The target is a TlpA family protein disulfide reductase from Gammaproteobacteria.

Target sequence: MKRNLLRLLWSTTLVLGSWANSVSADAVQTLQQQLQQAHGKVVYLDFWASWCKPCRYSFPWMNEMKAKYESEGLVVITVNLDKDAELARQFLQENPADFAILYDPEGATAKKYKLKGMPMSFVFNRSGQPVSGHVGFNDSKKAEYEAELVKWLAVKNTD

Starting binder: MKMTEEDREEFKKLIKKVFKALDNGDEEKVYKKDFKKLLDLIEKYVDDEDEYNKFHKDRLEGRVNDDDPDPNDYVILLYLQSQFLN

A model of the two together, with the target as the first chain:
């Protein structure tokens, strides 16, 4: 008699459905989880939006930094602050991204991290501590920005 | 259209005060006063097709009261700063 087996399978499916219903829309929690998962690595975190004209200048540089330093422990994470995802999509068609993008249409991460300008970036060391960052992106400072990443990549994990 | 120097100084003063209040959780202190003044000031310099109107749509259409905090206001302030101070 197969009735009990079918009920057990459906009951398992319902439990999985409950997990799907718990998918968080909380961008702050998601970002904090990504930062925790990057423990042992240096994180370059960048906040951007489609309306941020200087933000497009940082995208080729971030792609280059990821390509150059990913094997040495660099993680590039970005947060998009557009309310309308179509605007972000159009920006990405013109400015390709090789790095991770977290979408925050509610703007909760901007408030949590107390952003005062755009673009805004943070550097986290291998212990997950914020150690550096900058407001804006200036082409003439690209060597300085890269040197900051190299400095923290050279610091090894300690127990 | 560029802001007059007088309006630019007033904008700097207002946006700094509103950011500080949002950072400190003092939203009620600014929404009935300084945030409204900030929005009124900016309306002189934005047009109907500006990205500002797209972000501010819920307030323009009356779905969010001007006296009440909206979660997106922090990003609106970042937008305004990027357009008029940088």

All structures and binding outcomes here are computed predictions, not measurements.

## Variant 1: N72H/Q81I

Both mutations lie in binder helix 5, where Asn72 grazes target Pro105 and Glu106, and Gln81 hydrogen-bonds to the backbone of target Lys116. Placed in the starting design, the pair shifts predicted binding very unfavorably.

No reliable pose emerges. Isoleucine's side chain cannot make the hydrogen bond, a plausible cost, though His72 may also contribute.

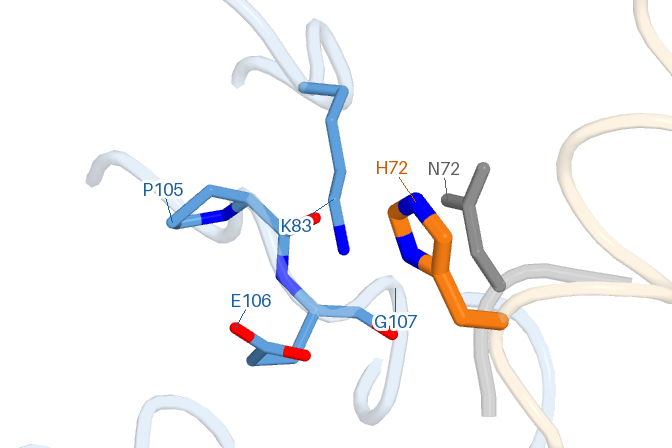
N72H on the earlier pose, near target Lys83, Pro105, Glu106 and Gly107 (old side chain gray, new orange, target blue). Here and below, any dashes link polar atoms that lie close in one sampled model; only those that persist from model to model count as bonds in the text.

## Variant 2: L22E/F55E/Y74W

Binder Leu22 brushes target Lys111, and binder Phe55 rests on target Trp51. Binder Tyr74 lies against target Ala110, Lys111, Lys114 and Leu115, hydrogen-bonding to Lys116 and the Leu115 backbone. Under these mutations, predicted affinity drops sharply.

The binder cannot be placed with confidence. Two hydrophobic residues become charged and a well-packed ring grows, and any of these changes could disrupt the fit.

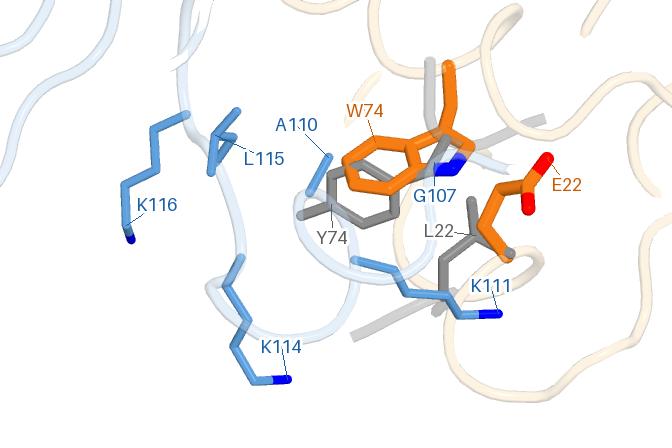
Y74W and L22E with target Gly107, Ala110, Lys111 and Lys114 to Lys116.

## Variant 3: E27W/Y79E/S82F

Binder Glu27, in helix 2, skims target Lys111, while Tyr79 and Ser82 of helix 5 meet target Trp51. This variant is one to drop, as it is predicted to bind worse.

The pose shifts. Binder Trp27 finds no steady partner, Glu79 and Phe82 still touch target Trp51, and the new phenyl ring also reaches target Cys52 and Pro54. However, binder Leu78 loses target Met118, and binder Arg59 nears the like-charged target Lys83, which may outweigh the added packing.

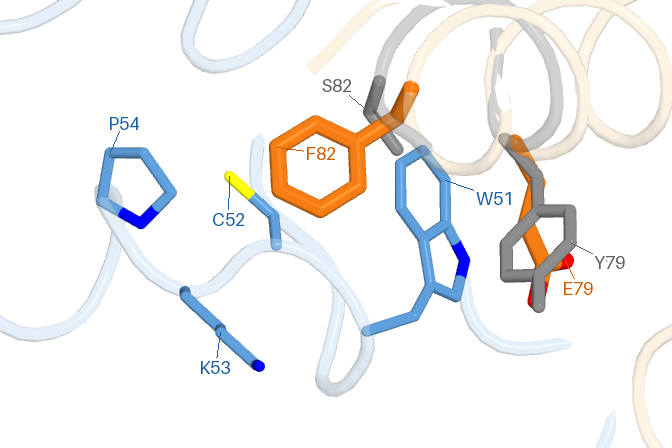
S82F and Y79E with target Trp51, Cys52, Lys53 and Pro54.

## Variant 4: F19G/D23E/Q81N

All three binder residues hold target Lys116: Phe19 by packing, Asp23 by a salt bridge and Gln81 by a hydrogen bond to its backbone. Asp23 also touches target Lys114. In the starting design, these mutations greatly weaken modelled binding.

No dependable complex is found. Removing a ring and altering the reach of two polar groups probably loosens the hold on Lys116, and glycine may destabilize helix 1.

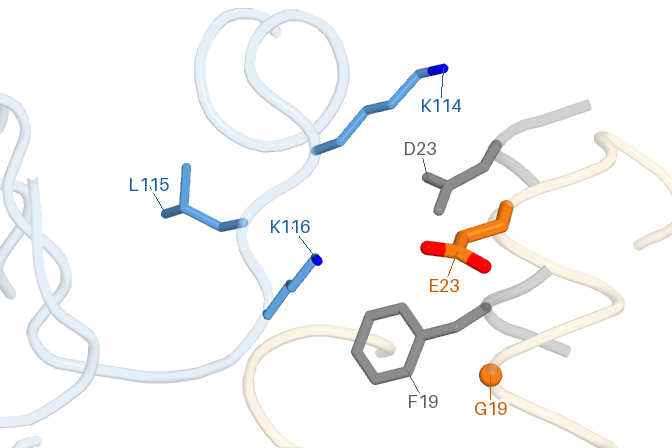
D23E and F19G with target Lys114, Leu115 and Lys116.

## Variant 5: F55Y/V64K/Q83K

Binder Phe55, in helix 4, packs against target Trp51, which binder Gln83 only grazes. Val64, in a binder loop, has no steady contact. Under these mutations, predicted affinity goes up, and the variant becomes the current lead.

Tyr55 keeps that packing, adds target Asp82 and Lys83, and hydrogen-bonds to target Trp51 and the Leu81 backbone. Neither new lysine holds a contact, so the added hydroxyl is the likeliest contributor, though it is not tested alone.

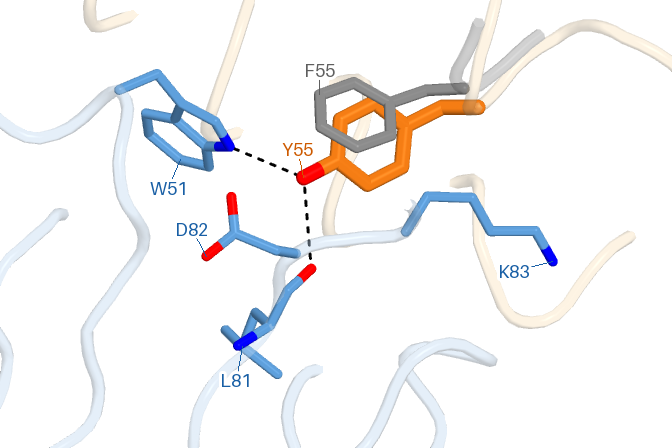
F55Y in the new pose, with target Trp51, Leu81, Asp82 and Lys83.

## Variant 6: Y55F/V75T/Y79F

Binder Tyr55 makes the hydrogen bonds just described. In helix 5, Val75 sits against target Leu81 and Gly107, and Tyr79 against target Trp51. The variant is discarded, with far worse predicted binding.

In a shifted pose, Phe55 moves to target Asp84 and Leu87, Thr75 retains only Leu81, and Phe79 stays on Trp51. Either the lost hydrogen bonds or a polar threonine beside leucine could be responsible.

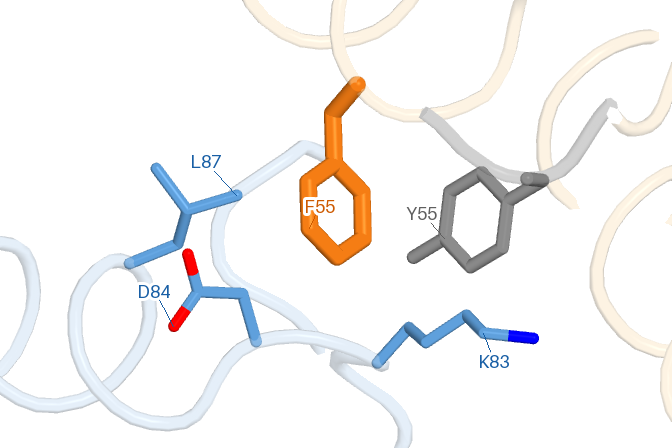
Y55F in the new pose, with target Lys83, Asp84 and Leu87.

## Variant 7: Y55R/Y79I

Both binder tyrosines contact target Trp51. Placed in the current lead, their replacements shift computed binding very unfavorably.

The pose is too uncertain to read. Withdrawing both aromatic partners may leave the broad tryptophan ring poorly covered.

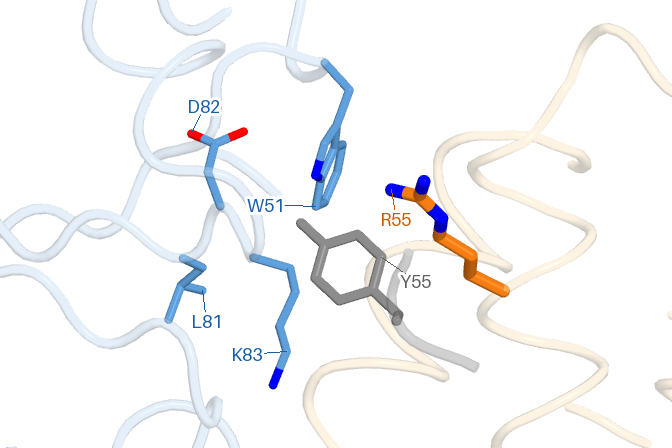
Y55R on the earlier pose, with target Trp51, Leu81, Asp82 and Lys83.

## Variant 8: F19S/Y74F/S82H

In the current lead, Phe19 brushes target Leu115, Tyr74 lies along target Ala110, Lys111, Lys114 and Leu115, and Ser82 meets target Trp51. Under these mutations, expected affinity falls steeply.

No convincing pose remains. Histidine might crowd Trp51, or Ser19 might weaken the binder's own packing, but the three effects cannot be separated.

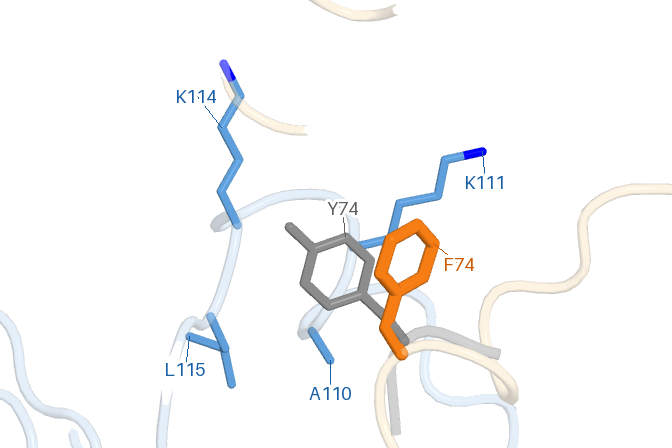
Y74F with target Ala110, Lys111, Lys114 and Leu115.

## Variant 9: I42F/Y55F/Y79F

Binder Ile42, in helix 3, has no steady target contact. Binder Tyr55 hydrogen-bonds to target Trp51 and Leu81, and binder Tyr79 packs beside that tryptophan. This one is a keeper: it is predicted to bind better and becomes the current lead.

The pose shifts, leaving Phe79 on Trp51 but Phe42 and Phe55 without steady contacts. The binder's Glu61 backbone now bonds to target Lys83, and its Asn72 to the target Pro105 backbone. Tyr55 is evidently dispensable here. Variant 6 shares both tyrosine replacements, so V75T probably hurts there, I42F helps here, or both.

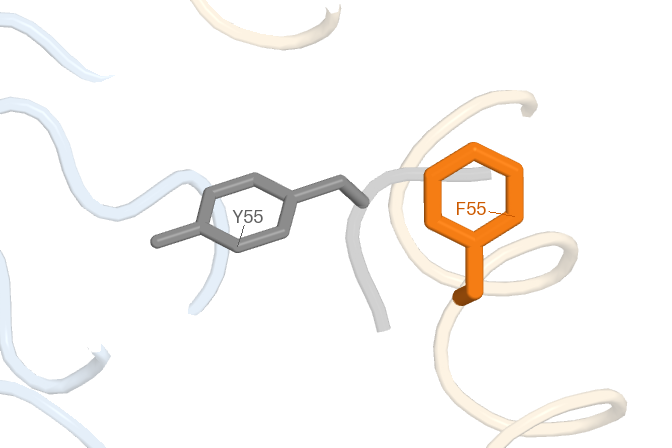
Y55F in the new pose, with no target residue near enough to draw.

## Variant 10: P71W/V75T/I76F

Along helix 5, Pro71 skims target Glu106 and Gly107, Val75 rests on target Leu81 and Gly107, and Ile76 has no steady contact. Introduced into the current lead, these mutations make predicted binding much weaker.

Neither new ring engages the target, Thr75 makes only glancing contacts, and salt bridges from binder Glu27 and Lys54 to target Lys111 and Asp84 disappear. Threonine swaps a valine methyl for a hydroxyl, which may suit this nonpolar spot poorly.

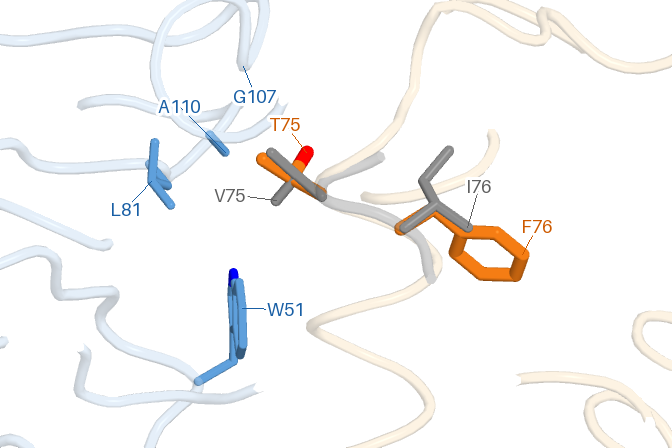
V75T and I76F with target Trp51, Leu81, Gly107 and Ala110.

## Variant 11: P71Y/L78N

Binder Pro71 lightly touches target Glu106 and Gly107, whereas binder Leu78 nestles against target Leu115, Gly117 and Met118. Under this pair, modelled affinity goes far down.

Tyr71 bonds to the target backbone at Leu81, and Asn78 at Leu115 and Gly117, but the pose shifts and the same two salt bridges break. Burying an amide costs its bonds to water, so the new hydrogen bonds may not compensate for losing leucine.

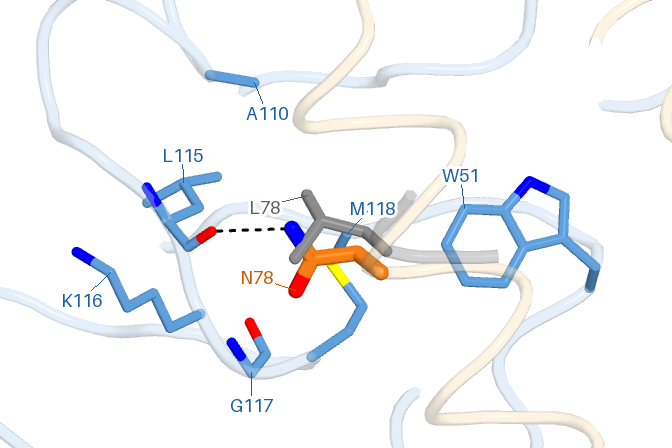
L78N with target Trp51, Ala110 and Leu115 to Met118.

## Variant 12: F35W/V75T

Binder Phe35, in helix 3, has no steady target partner, while binder Val75 contacts target Leu81 and Gly107. The variant is dropped, being predicted to bind far worse.

Trp35 stays off the interface, Thr75 again sits loosely, and binder Lys54 loses its salt bridge. Every V75T variant fares badly, which implicates threonine, although it never appears alone.

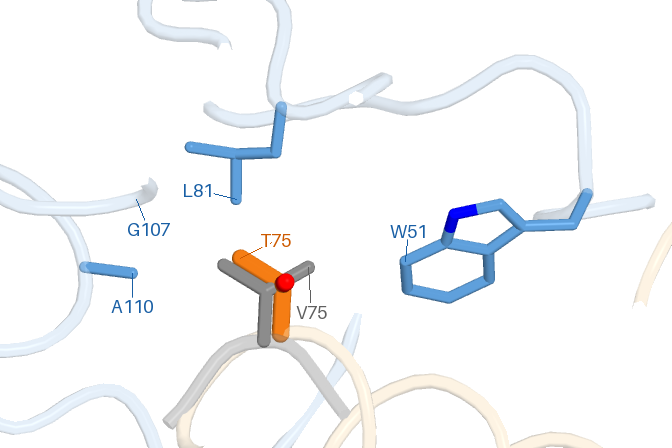
V75T with target Trp51, Leu81, Gly107 and Ala110.

## Variant 13: E27D/D58S/Q81E

On the binder, Glu27 pairs with target Lys111, Asp58 sits near the like-charged target Asp84, and Gln81 bonds to the target Lys116 backbone. Placed in the current lead, the mutations shift predicted binding unfavorably.

Ser58 gains a bond to the target Lys83 backbone, but Asp27 loses the salt bridge and Glu81 the hydrogen bond. Aspartate is probably too short, and glutamate lacks glutamine's donor group.

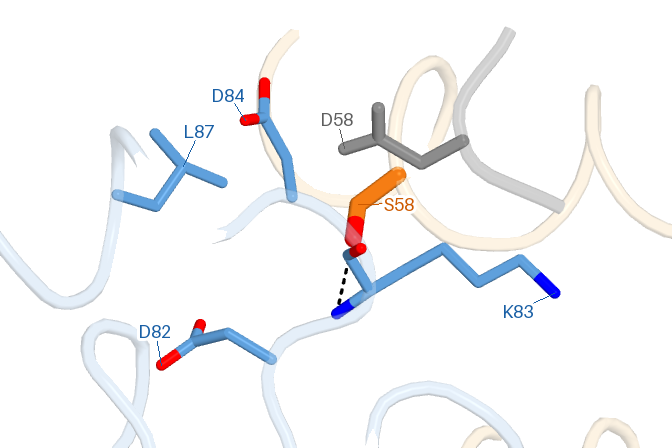
D58S with target Asp82, Lys83, Asp84 and Leu87.

## Variant 14: K54R/D58N/Y74F

Binder Lys54 touches target Leu87 and pairs with target Asp84, close to binder Asp58. Binder Tyr74 retains its packing and bonds to the target Leu115 backbone. Under these mutations, computed affinity goes down.

Asn58 trades charge repulsion for backbone bonds to target Lys83 and Asp84. Yet Arg54 forms no salt bridge and Phe74 lets go of Leu115, losses that likely outweigh the gain.

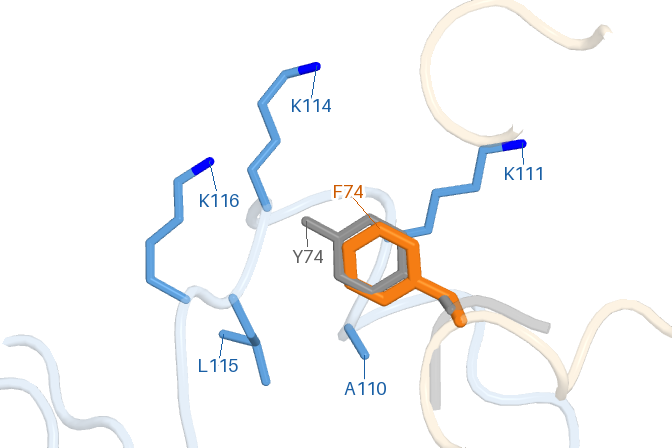
Y74F with target Ala110, Lys111 and Lys114 to Lys116.

## Variant 15: L22I/Y74Q

Binder Leu22 grazes target Lys111, while binder Tyr74 covers target Ala110, Lys111, Lys114 and Leu115 and bonds to the Leu115 backbone. This variant is a keeper, predicted to bind better than the current lead.

Ile22 now packs against Lys111. Gln74 preserves the backbone bond and the Ala110 and Lys111 contacts, while binder Phe19 and Leu78 regain target Lys116. The hydrogen bond may matter more than the ring, though either mutation could supply the gain.

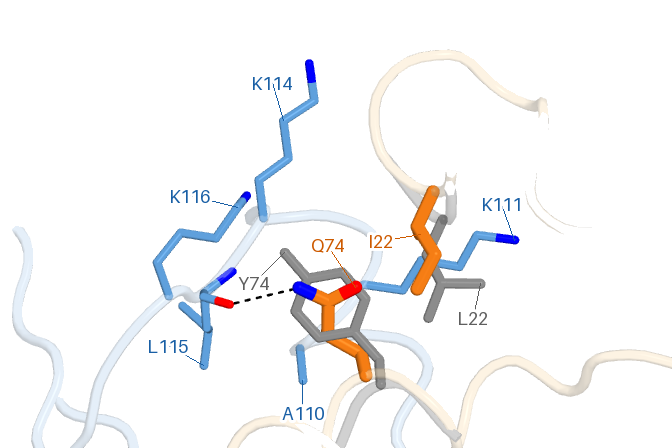
Y74Q and L22I with target Ala110, Lys111 and Lys114 to Lys116.

## What the predictions favor

Variant 15 is the best design overall, with far better predicted binding than the start. It carries L22I/I42F/V64K/Y74Q/Y79F/Q83K, with position 55 back to phenylalanine.

Final binder: MKMTEEDREEFKKLIKKVFKAIDNGDEEKVYKKDFKKLLDLFEKYVDDEDEYNKFHKDRLEGRKNDDDPDPNDQVILLFLQSKFLN

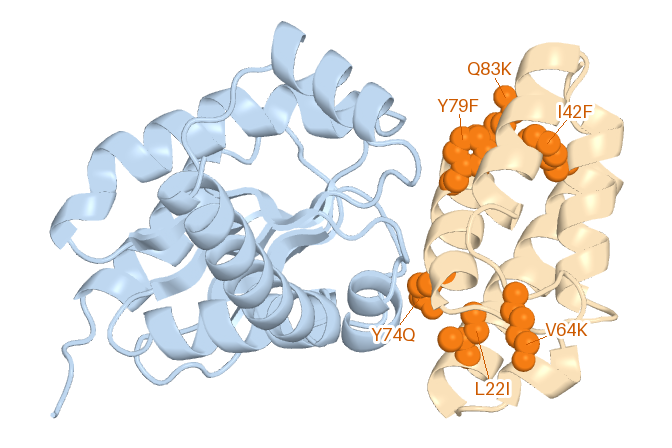
The final complex, with the target pale blue, the binder pale orange and side chains changed from the start as orange spheres.

Binder helix 5 carries the interface. The predictions favor hydrophobic side chains at its center: Val75 against target Leu81, Leu78 along target Leu115 to Met118, and an aromatic residue at 79, helped by a small Ser82, against target Trp51. Around these, they favor neutral hydrogen-bonding groups at binder positions 72, 74 and 81, reaching the target backbone at Pro105, Leu115 and Lys116.

Further out, binder Phe19 and Ile22 pack against target lysines, while binder Asp23, Glu27 and Lys54 complement the charges of target Lys116, Lys111 and Asp84, respectively.

Because the mutations come in groups, the warnings are inferences: avoid polar residues at binder positions 75 and 78, bulk at 82, tryptophan or phenylalanine at 74, and replacing Gln81. Even conservative swaps at the salt bridges accompany weaker predicted binding.